Side-chain recognition between a minibinder and a NifB/NifX family protein

The starting design was a helical minibinder of 94 residues that lay with its first and third helices against a NifB/NifX family molybdenum-iron cluster-binding protein from Desulfovulcanus ferrireducens.

Target sequence: SKLVLPVSESRPYVAVATREGMLVNQHLGEARRLQIWGQKEGGYYLVEERTTPRPGCGPKRWKELSEILQDCRAVLASSIGESPRKILEENGIIPVECSGFIDAGLAAVYGAEDISVLKGRRRGLAGGCCSGGGRGGGCG

Starting binder sequence: NLSKSERQRLIKRARNLYKKLKNSDDEEEALGYLEQIFEILKIALPKPKVKEVAKQMAVELVGISLKEAEEAFKDLSPDEILELMKAMIREAFQ

Modelled complex:
């Protein structure tokens, strides 16, 4: 049937591991705070920052993070370990390893009609995250 | 110094200026946006973070690799990086 309440409405946000608020540039395990981003008419906006569970709690840490991020469809970080990746996926949060500007990462997540295809990606988002020179640019 | 909300506001301005820079087809306009972005970043961020953002801008705007940007900028201050990036942009418009 028609998607009156698409999956994206239950998880409207994207969590981002960022040092300064412009780049995806923190390892998930090192991030003490995650920026929560949303999409609205006219682009992307910072919703809030959320404190992550303290290191040293093993798998419990990642289950707690999944609860903190229950309204997020994805988490962007420069690297994501195997354990947090598995736990986040089990709880409906797509782990995305990428780098570059936050806006490019958000465009890739929100532009994917089926975000499950981003599942398991360890590298940055293909082709669409780079320069205004389009597909011919030297974007990594 | 800066409150968290003040820094976030500055970063939002820098992000918006960068969008304008990427969409600019006029050399002088692009150089002006770049200057404004650097002025904001120098206020909002410590030097190492300004340099990190600048490298990514060079990758996207000039088309060099991140490794090339790292090498080109490694011993430069943010102001020196700005002048180098302005030269790269001027070259790209010719």
């Amino acid at each position: 049937s028609k998607l009156v309440l698409p999956v994206s409405e239950s998880r409207p946000y994207v969590a981002v591991a960022t040092r300064e608020g412009m780049l995806v540039n923190q390892h998930l395990g090192e991030a003490r705070r995650l920026q929560i981003w949303g999409q609205k008419e006219g682009g992307y906006y910072l919703v809030e920052e959320r404190t992550t569970p303290r290191p040293g709690c093993g798998p419990k840490r990642w289950k707690e993070l999944s609860e903190i991020l229950q309204d997020c469809r994805a988490v962007l970080a420069s690297s994501i370990g195997e354990s947090p990746r598995k736990i986040l996926e089990e709880n409906g949060i797509i782990p995305v390893e990428c780098s570059g500007f936050i806006d490019a990462g958000l465009a890739a997540v929100y532009g994917a009609e089926d975000i499950s295809v981003l599942k398991g990606r360890r590298r940055g988002l293909a082709g669409g995250c780079c320069s205004g020179g389009g597909r011919g640019g030297g974007c990594g | 110094n800066l409150s968290k909300s003040e820094r976030q506001r500055l970063i939002k301005r820098a992000r918006n200026l960068y969008k304008k820079l990427k969409n600019s087809d006029d050399e002088e306009e692009a150089l002006g946006y770049l200057e404004q972005i650097f002025e904001i970043l120098k206020i909002a961020l410590p030097k190492p973070k300004v340099k990190e953002v600048a490298k990514q801008m060079a990758v996207e705007l000039v088309g060099i690799s991140l490794k090339e940007a790292e090498e080109a900028f490694k011993d430069l201050s943010p102001d020196e990086i700005l002048e180098l990036m302005k030269a790269m942009i001027r070259e790209a418009f010719q």

The binder's Ile11, Ala14, Arg15 and Val53 gathered around Met22 in one target loop, while its Tyr18, Val53, Gln56, Met57 and Glu60 surrounded Phe101 in another. Salt bridges joined binder Lys4, Arg15 and Glu52 to target Glu49, Asp103 and Arg19, respectively. Nothing here was measured experimentally; the structures and binding outcomes are all predictions. Each mutant was made from, and compared with, the best design up to that point, called the parent.

The first mutant combined Ile11Thr in helix 1 with Glu60Gln in helix 3, replacing side chains that rested on target Met22 and Phe101, respectively. Together the substitutions sharply lowered predicted affinity. No reliable bound arrangement emerged, so new contacts could not be assigned. A smaller, more polar threonine may have covered the methionine poorly, but the two effects could not be separated.

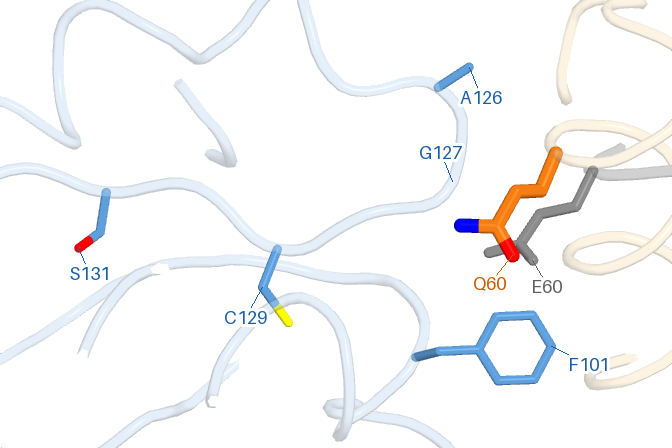
Glu60Gln is shown near target Phe101, Cys129 and Ser131, with the old side chain gray, the new one orange and target residues blue. These views use one predicted model apiece and draw its polar contacts as dashes; the text follows the consensus of the predictions, so the two can differ.

Gln8Met and Arg15His both altered helix 1. Binder Gln8 had touched target Leu46, and Arg15 had lain against target Met22 and Trp37 while pairing with Asp103. Carrying both, the modelled complex appeared much less stable than the parent. The binder shifted, its methionine still meeting Leu46 but its histidine reaching only Met22. Loss of the long, charged arginine was the likelier cause.

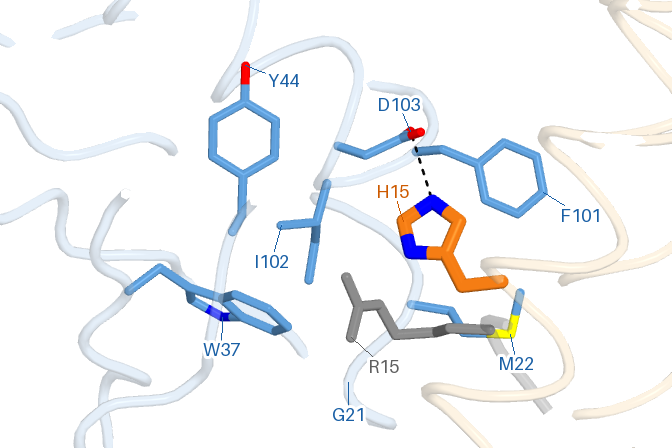
Arg15His is shown with target Met22, Trp37 and Asp103.

Gln56His replaced a helix 3 glutamine that contacted target Leu23, Gly100 and Phe101. With this substitution, the binder was predicted to hold the target more firmly. In an adjusted pose, the histidine lay against Leu23 and Phe101. Its flat, less flexible ring may have suited these nonpolar neighbors better than an amide did. This mutant became the parent.

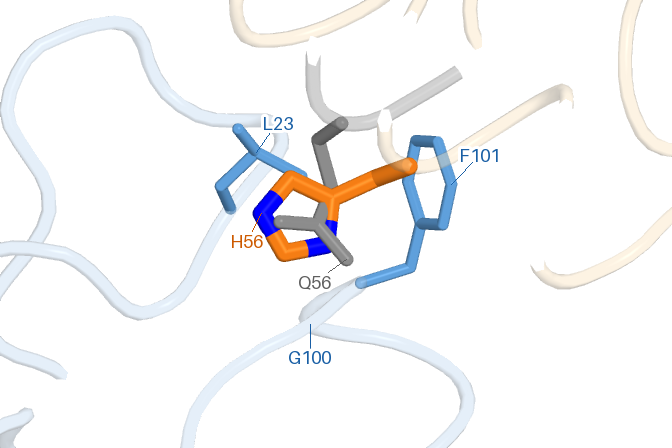
Gln56His is shown beside target Leu23, Gly100 and Phe101.

Arg15Ala shortened the side chain that met target Met22, Trp37 and Asp103, while Leu66Tyr changed a helix 4 residue with no persistent target contact. The pair greatly reduced computed affinity. The binder moved, and the alanine only grazed Met22, while the tyrosine stayed out of the interface. The missing salt bridge and packing probably mattered most, although an indirect effect from helix 4 remained possible.

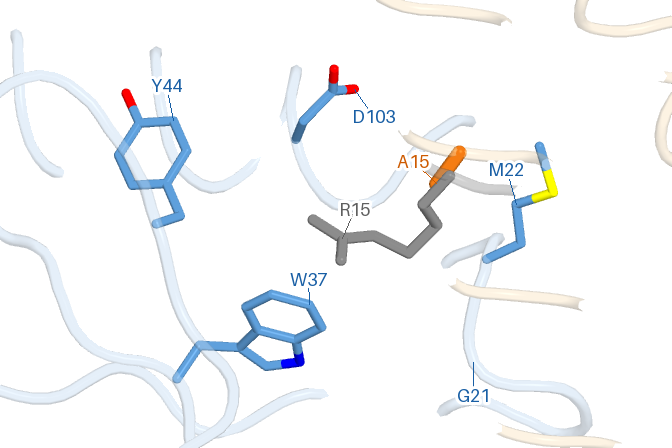
Arg15Ala is shown with target Met22, Trp37, Tyr44 and Asp103.

Ile11Met was paired with Leu41His in helix 2. In the parent, binder Ile11 sat against target Gly21 and Met22, and binder Leu41 just reached Met22. The resulting complex was predicted to be far less stable, and its geometry was uncertain. A flexible chain and a polar ring together may have disrupted the nonpolar seat for the target methionine.

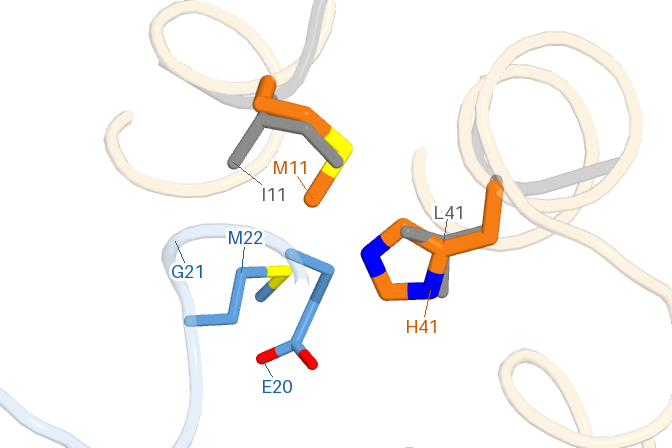
Ile11Met and Leu41His are overlaid on the parent's pose beside target Glu20, Gly21 and Met22.

Ser24Thr added a methyl group to a binder loop residue that made no lasting contact with the target. The modelled binder held the target about as firmly as before. Although the pose changed, the threonine also found no steady partner, consistent with a position outside the interface. The parent was retained.

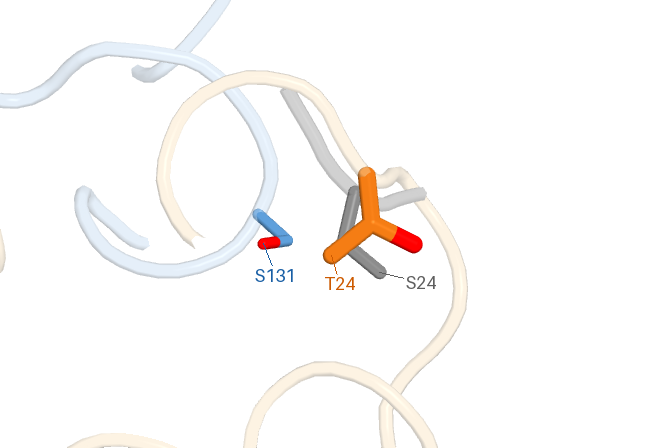
Ser24Thr is shown with target Ser131, the parent being overlaid on the mutant's pose.

Glu60Met removed the charge from a binder side chain lying against target Phe101. The substitution lowered predicted affinity. The methionine kept that contact, added target Ser131 and Gly132, and formed a main-chain hydrogen bond with the backbone of target Gly134. However, the binder shifted, and its Arg15 lost the salt bridge to target Asp103. Contacts with a glycine-rich, probably mobile tail may have been poor compensation.

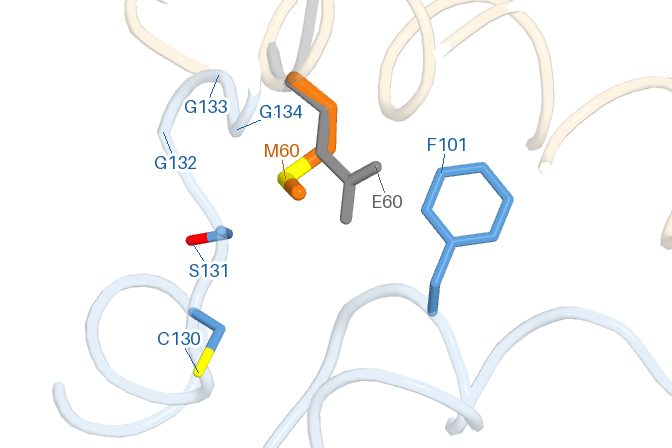
Glu60Met is shown in the mutant's pose with target Phe101, Ser131, Gly132 and Gly134.

Ile11Leu exchanged the binder residue over target Gly21 and Met22 for its isomer. With this change alone, the computed complex appeared much less stable than the parent. Leucine retained only Met22, and as the pose moved, binder Ala14 left that methionine. Binder Arg15 traded its salt bridge with target Asp103 for a hydrogen bond to the Gly21 backbone. Since size and hydrophobicity were essentially preserved, isoleucine's branching close to the backbone seemed important to the fit.

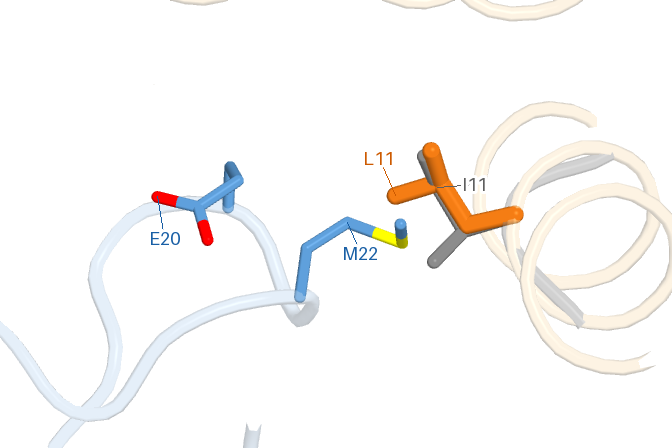
Ile11Leu is shown in the mutant's pose beside target Glu20 and Met22.

Tyr18Trp and Leu45Tyr enlarged a helix 1 residue touching target Phe101 and a loop residue touching target Glu20. With both, the binder was predicted to hold the target far less firmly. It could not be placed on the target with any certainty. Crowding was a plausible explanation, but no contacts were available to show which ring, if either, was too large.

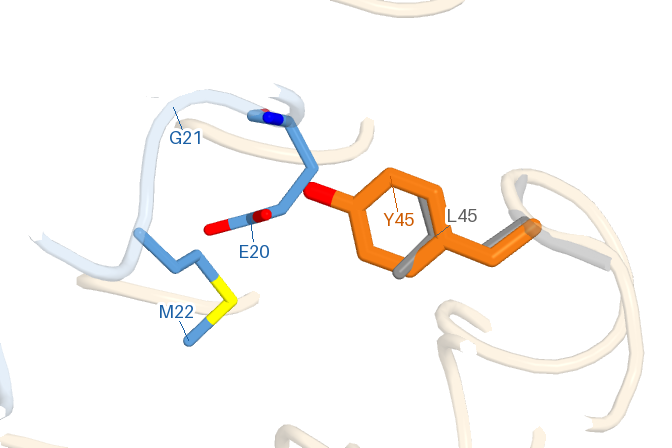
Leu45Tyr is overlaid on the parent's pose near target Glu20, Gly21 and Met22.

Arg15Trp put a large aromatic group in place of the arginine that spanned target Met22, Trp37 and Asp103. Predicted affinity fell steeply. The tryptophan contacted target Met22, Phe101, Ile102 and Asp103, but the binder was displaced and its Ala14 no longer met Met22. Broad packing by a neutral ring apparently could not replace the charge pairing and the contact with Trp37.

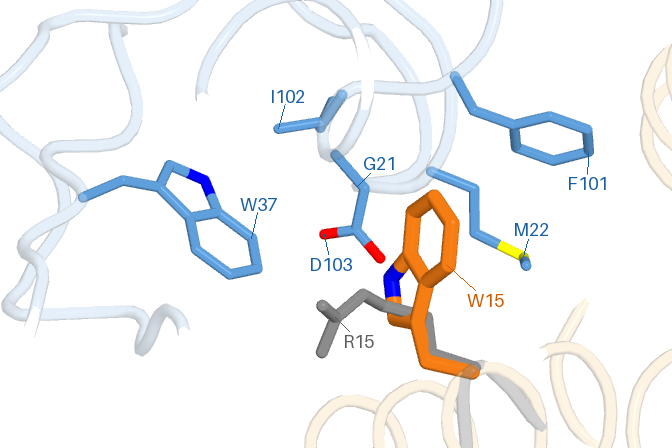
Arg15Trp is shown in the mutant's pose among target Met22, Trp37, Phe101, Ile102 and Asp103.

Ile11Thr and Met57Asn introduced small polar groups where the binder had covered target Gly21 and Met22 with isoleucine, and Phe101 with methionine. The modelled complex appeared far less stable than the parent and had no well-defined binding mode. Reducing the nonpolar cover of both target loops was a likely reason, though neither substitution could be singled out.

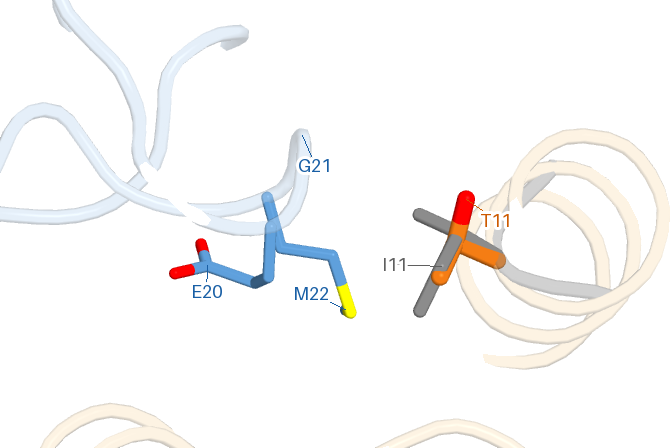
Ile11Thr is overlaid on the parent's pose with target Glu20, Gly21 and Met22.

Lys4Ser came with Glu70Ala. Binder Lys4 had paired with target Glu49 while lying close to the like charge of target Arg33, whereas Glu70, in binder helix 4, had no regular target partner. The mutant was expected to hold the target about as firmly as the parent and was not carried forward. In its altered pose, neither new residue engaged the target. The lysine's attraction and repulsion may have roughly cancelled.

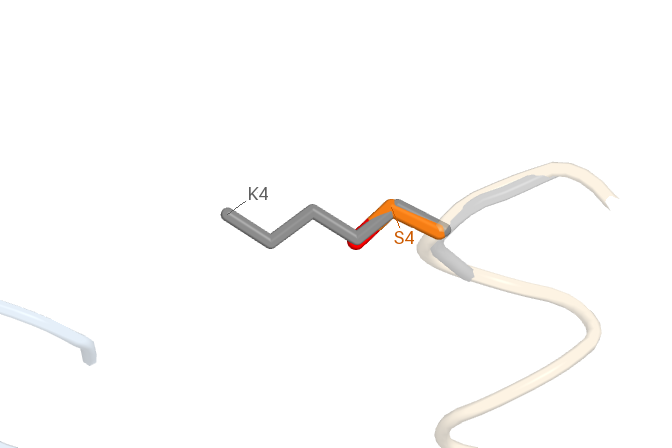
Lys4Ser is shown in the mutant's pose, with no target residue near enough to be drawn.

Met57Tyr changed a binder contact with target Phe101, and Leu66Phe changed a residue outside the interface. Together they left predicted affinity about the same, and the parent stood. The tyrosine stayed on Phe101. As the binder shifted, its Leu41 settled against target Met22 and its Lys49 paired with target Glu20, whose like charge was no longer close to binder Glu52. These gains may have been offset by the withdrawal of binder Ala14 and Arg15 from Met22.

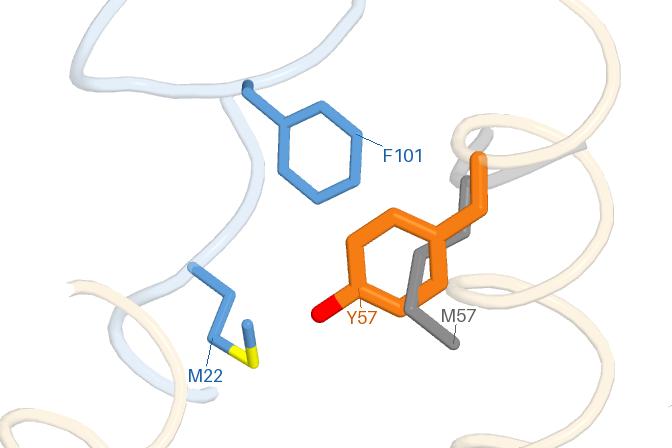
Met57Tyr is shown with target Met22 and Phe101.

Met57Phe replaced the same neighbor of target Phe101, this time alone. The complex was predicted to be less stable than the parent. The phenylalanine reached both Phe101 and target Met22, while binder Ala14 lost its contact with Met22. A rigid ring may have disturbed the packing there without the compensating gains seen in the tyrosine mutant.

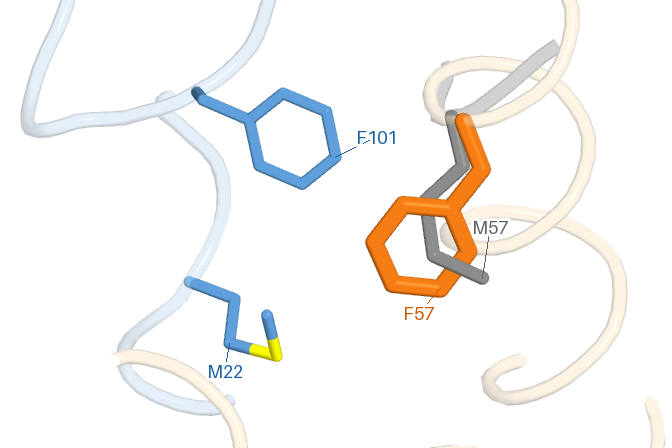
Met57Phe is shown with target Met22 and Phe101.

Leu41Ile and Lys49Gln altered residues in binder helices 2 and 3 that only brushed target Met22 and Arg19, respectively. With the pair, the modelled binder held the target more firmly. The pose adjusted, yet the new contacts remained light, the isoleucine with Met22 and the glutamine with target Arg19 and Glu20. Removing a positive charge near Arg19 may have helped, but the contacts did not clearly explain the gain or assign it to either change. Both joined Gln56His in the new parent.

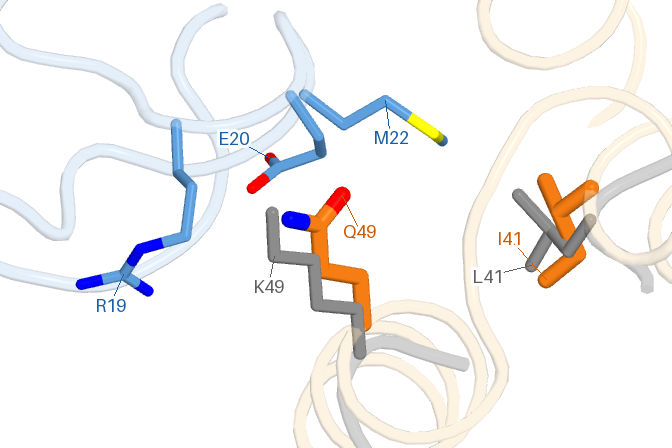
Lys49Gln and Leu41Ile are shown near target Arg19, Glu20 and Met22.

Leu45Lys and Glu60Lys placed positive charges at binder positions that had rested on target Glu20 and Phe101. The combination greatly lowered predicted affinity and left no dependable pose to inspect. Although a lysine near Glu20 might form a salt bridge, any such attraction was perhaps outweighed by lost leucine packing or by the charge reversal in helix 3.

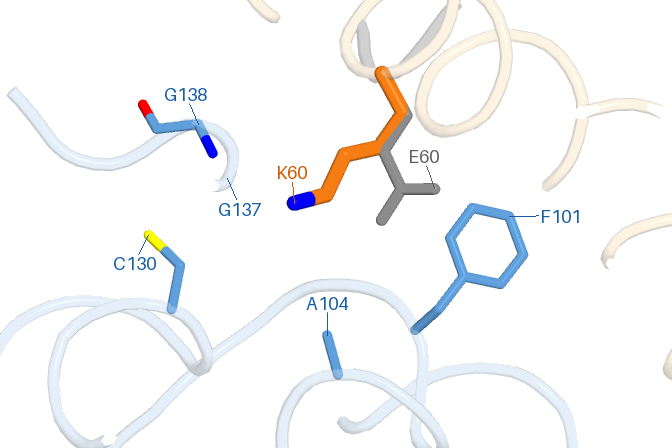
Glu60Lys is overlaid on the parent's pose near target Phe101, Ala104 and Cys130.

Arg15Glu reversed the charge of the binder residue that lay across target Met22 and Trp37 and paired with Asp103. Carrying it, the computed complex appeared far less stable than the parent. The glutamate merely skimmed target Gly21, Met22 and Trp37. In the shifted pose, binder Gln49 leaned on target Glu20, but binder Ala14 left Met22. A shorter, acidic side chain probably sacrificed both packing and attraction to Asp103.

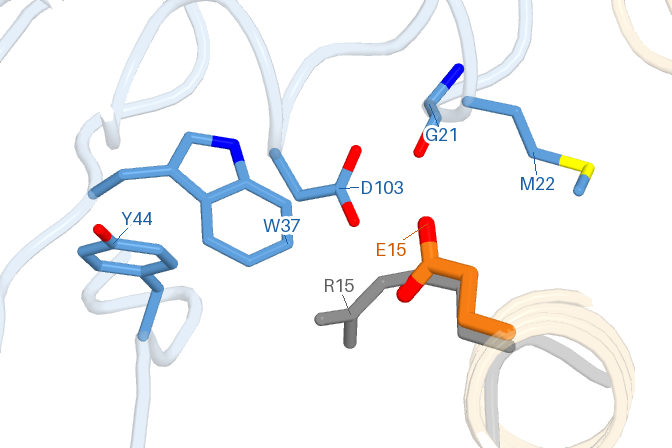
Arg15Glu is shown with target Gly21, Met22, Trp37 and Asp103.

Ile11Val trimmed the binder residue over target Gly21 and Met22, while Leu45Phe enlarged the one on target Glu20. The mutant was predicted to hold the target about as firmly as the parent, which was kept. The valine made only glancing contacts with this loop, whereas the phenylalanine covered Glu20 and Met22. With the change in pose, binder Val53 gained Glu20 and binder Arg15 lost Met22. Valine preserved isoleucine's branching, and the larger ring may have made up for its smaller size.

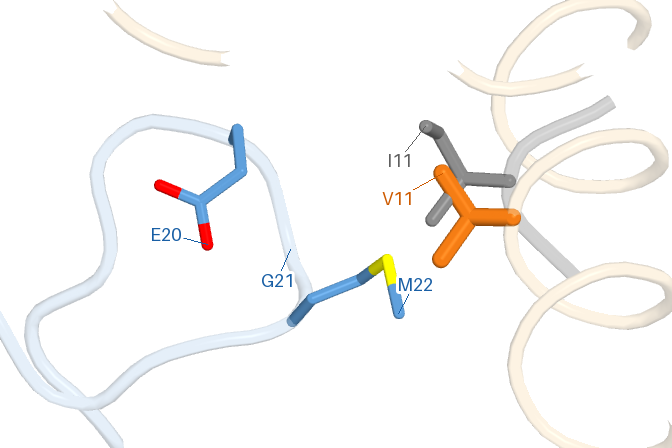
Ile11Val is shown beside target Glu20, Gly21 and Met22.

The best design overall carried Leu41Ile, Lys49Gln and Gln56His, and was predicted to bind far better than the starting design. Its confidently modelled interface preserved the original salt bridges, with binder His56 against target Leu23, Gly100 and Phe101, and binder Gln8 hydrogen-bonded to target Glu49.

Final binder sequence: NLSKSERQRLIKRARNLYKKLKNSDDEEEALGYLEQIFEIIKIALPKPQVKEVAKHMAVELVGISLKEAEEAFKDLSPDEILELMKAMIREAFQ

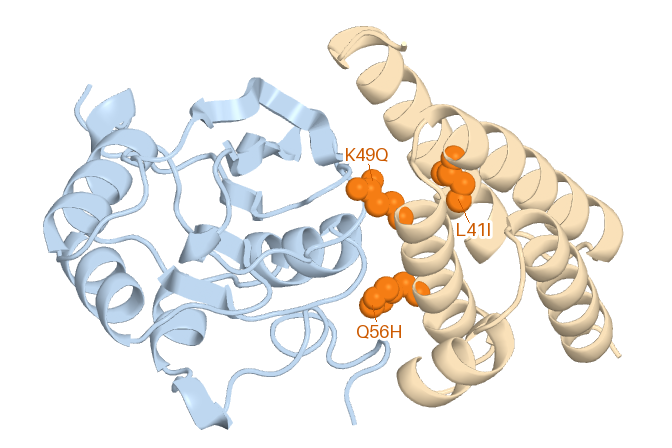
The final complex is shown with the target pale blue, the binder pale orange, and the Leu41Ile, Lys49Gln and Gln56His side chains as orange spheres.

The predictions favored a binder that fitted closely around target Met22 and Phe101 while pairing with Asp103. At binder position 15 this meant arginine, which combined reach, packing and positive charge; every mutant that replaced it fared much worse. Position 11 appeared to need a nonpolar side chain branched at the beta carbon, with isoleucine preferred to leucine and valine tolerated alongside Leu45Phe. Around target Phe101, the preferred binder residues were histidine at 56, methionine at 57 and glutamate at 60, although tyrosine at 57 was tolerated alongside Leu66Phe. At the rim, binder Ile41 and Gln49 were favored as a pair, while positions 4, 24 and 70 accepted the changes tried.

The predictions argued against polar replacements around target Met22, against enlarging binder positions 18 and 45 together, and against lysines at both 45 and 60, though these lessons came only from double mutants. They also disfavored extra contacts gained at the cost of the salt bridge between binder Arg15 and target Asp103.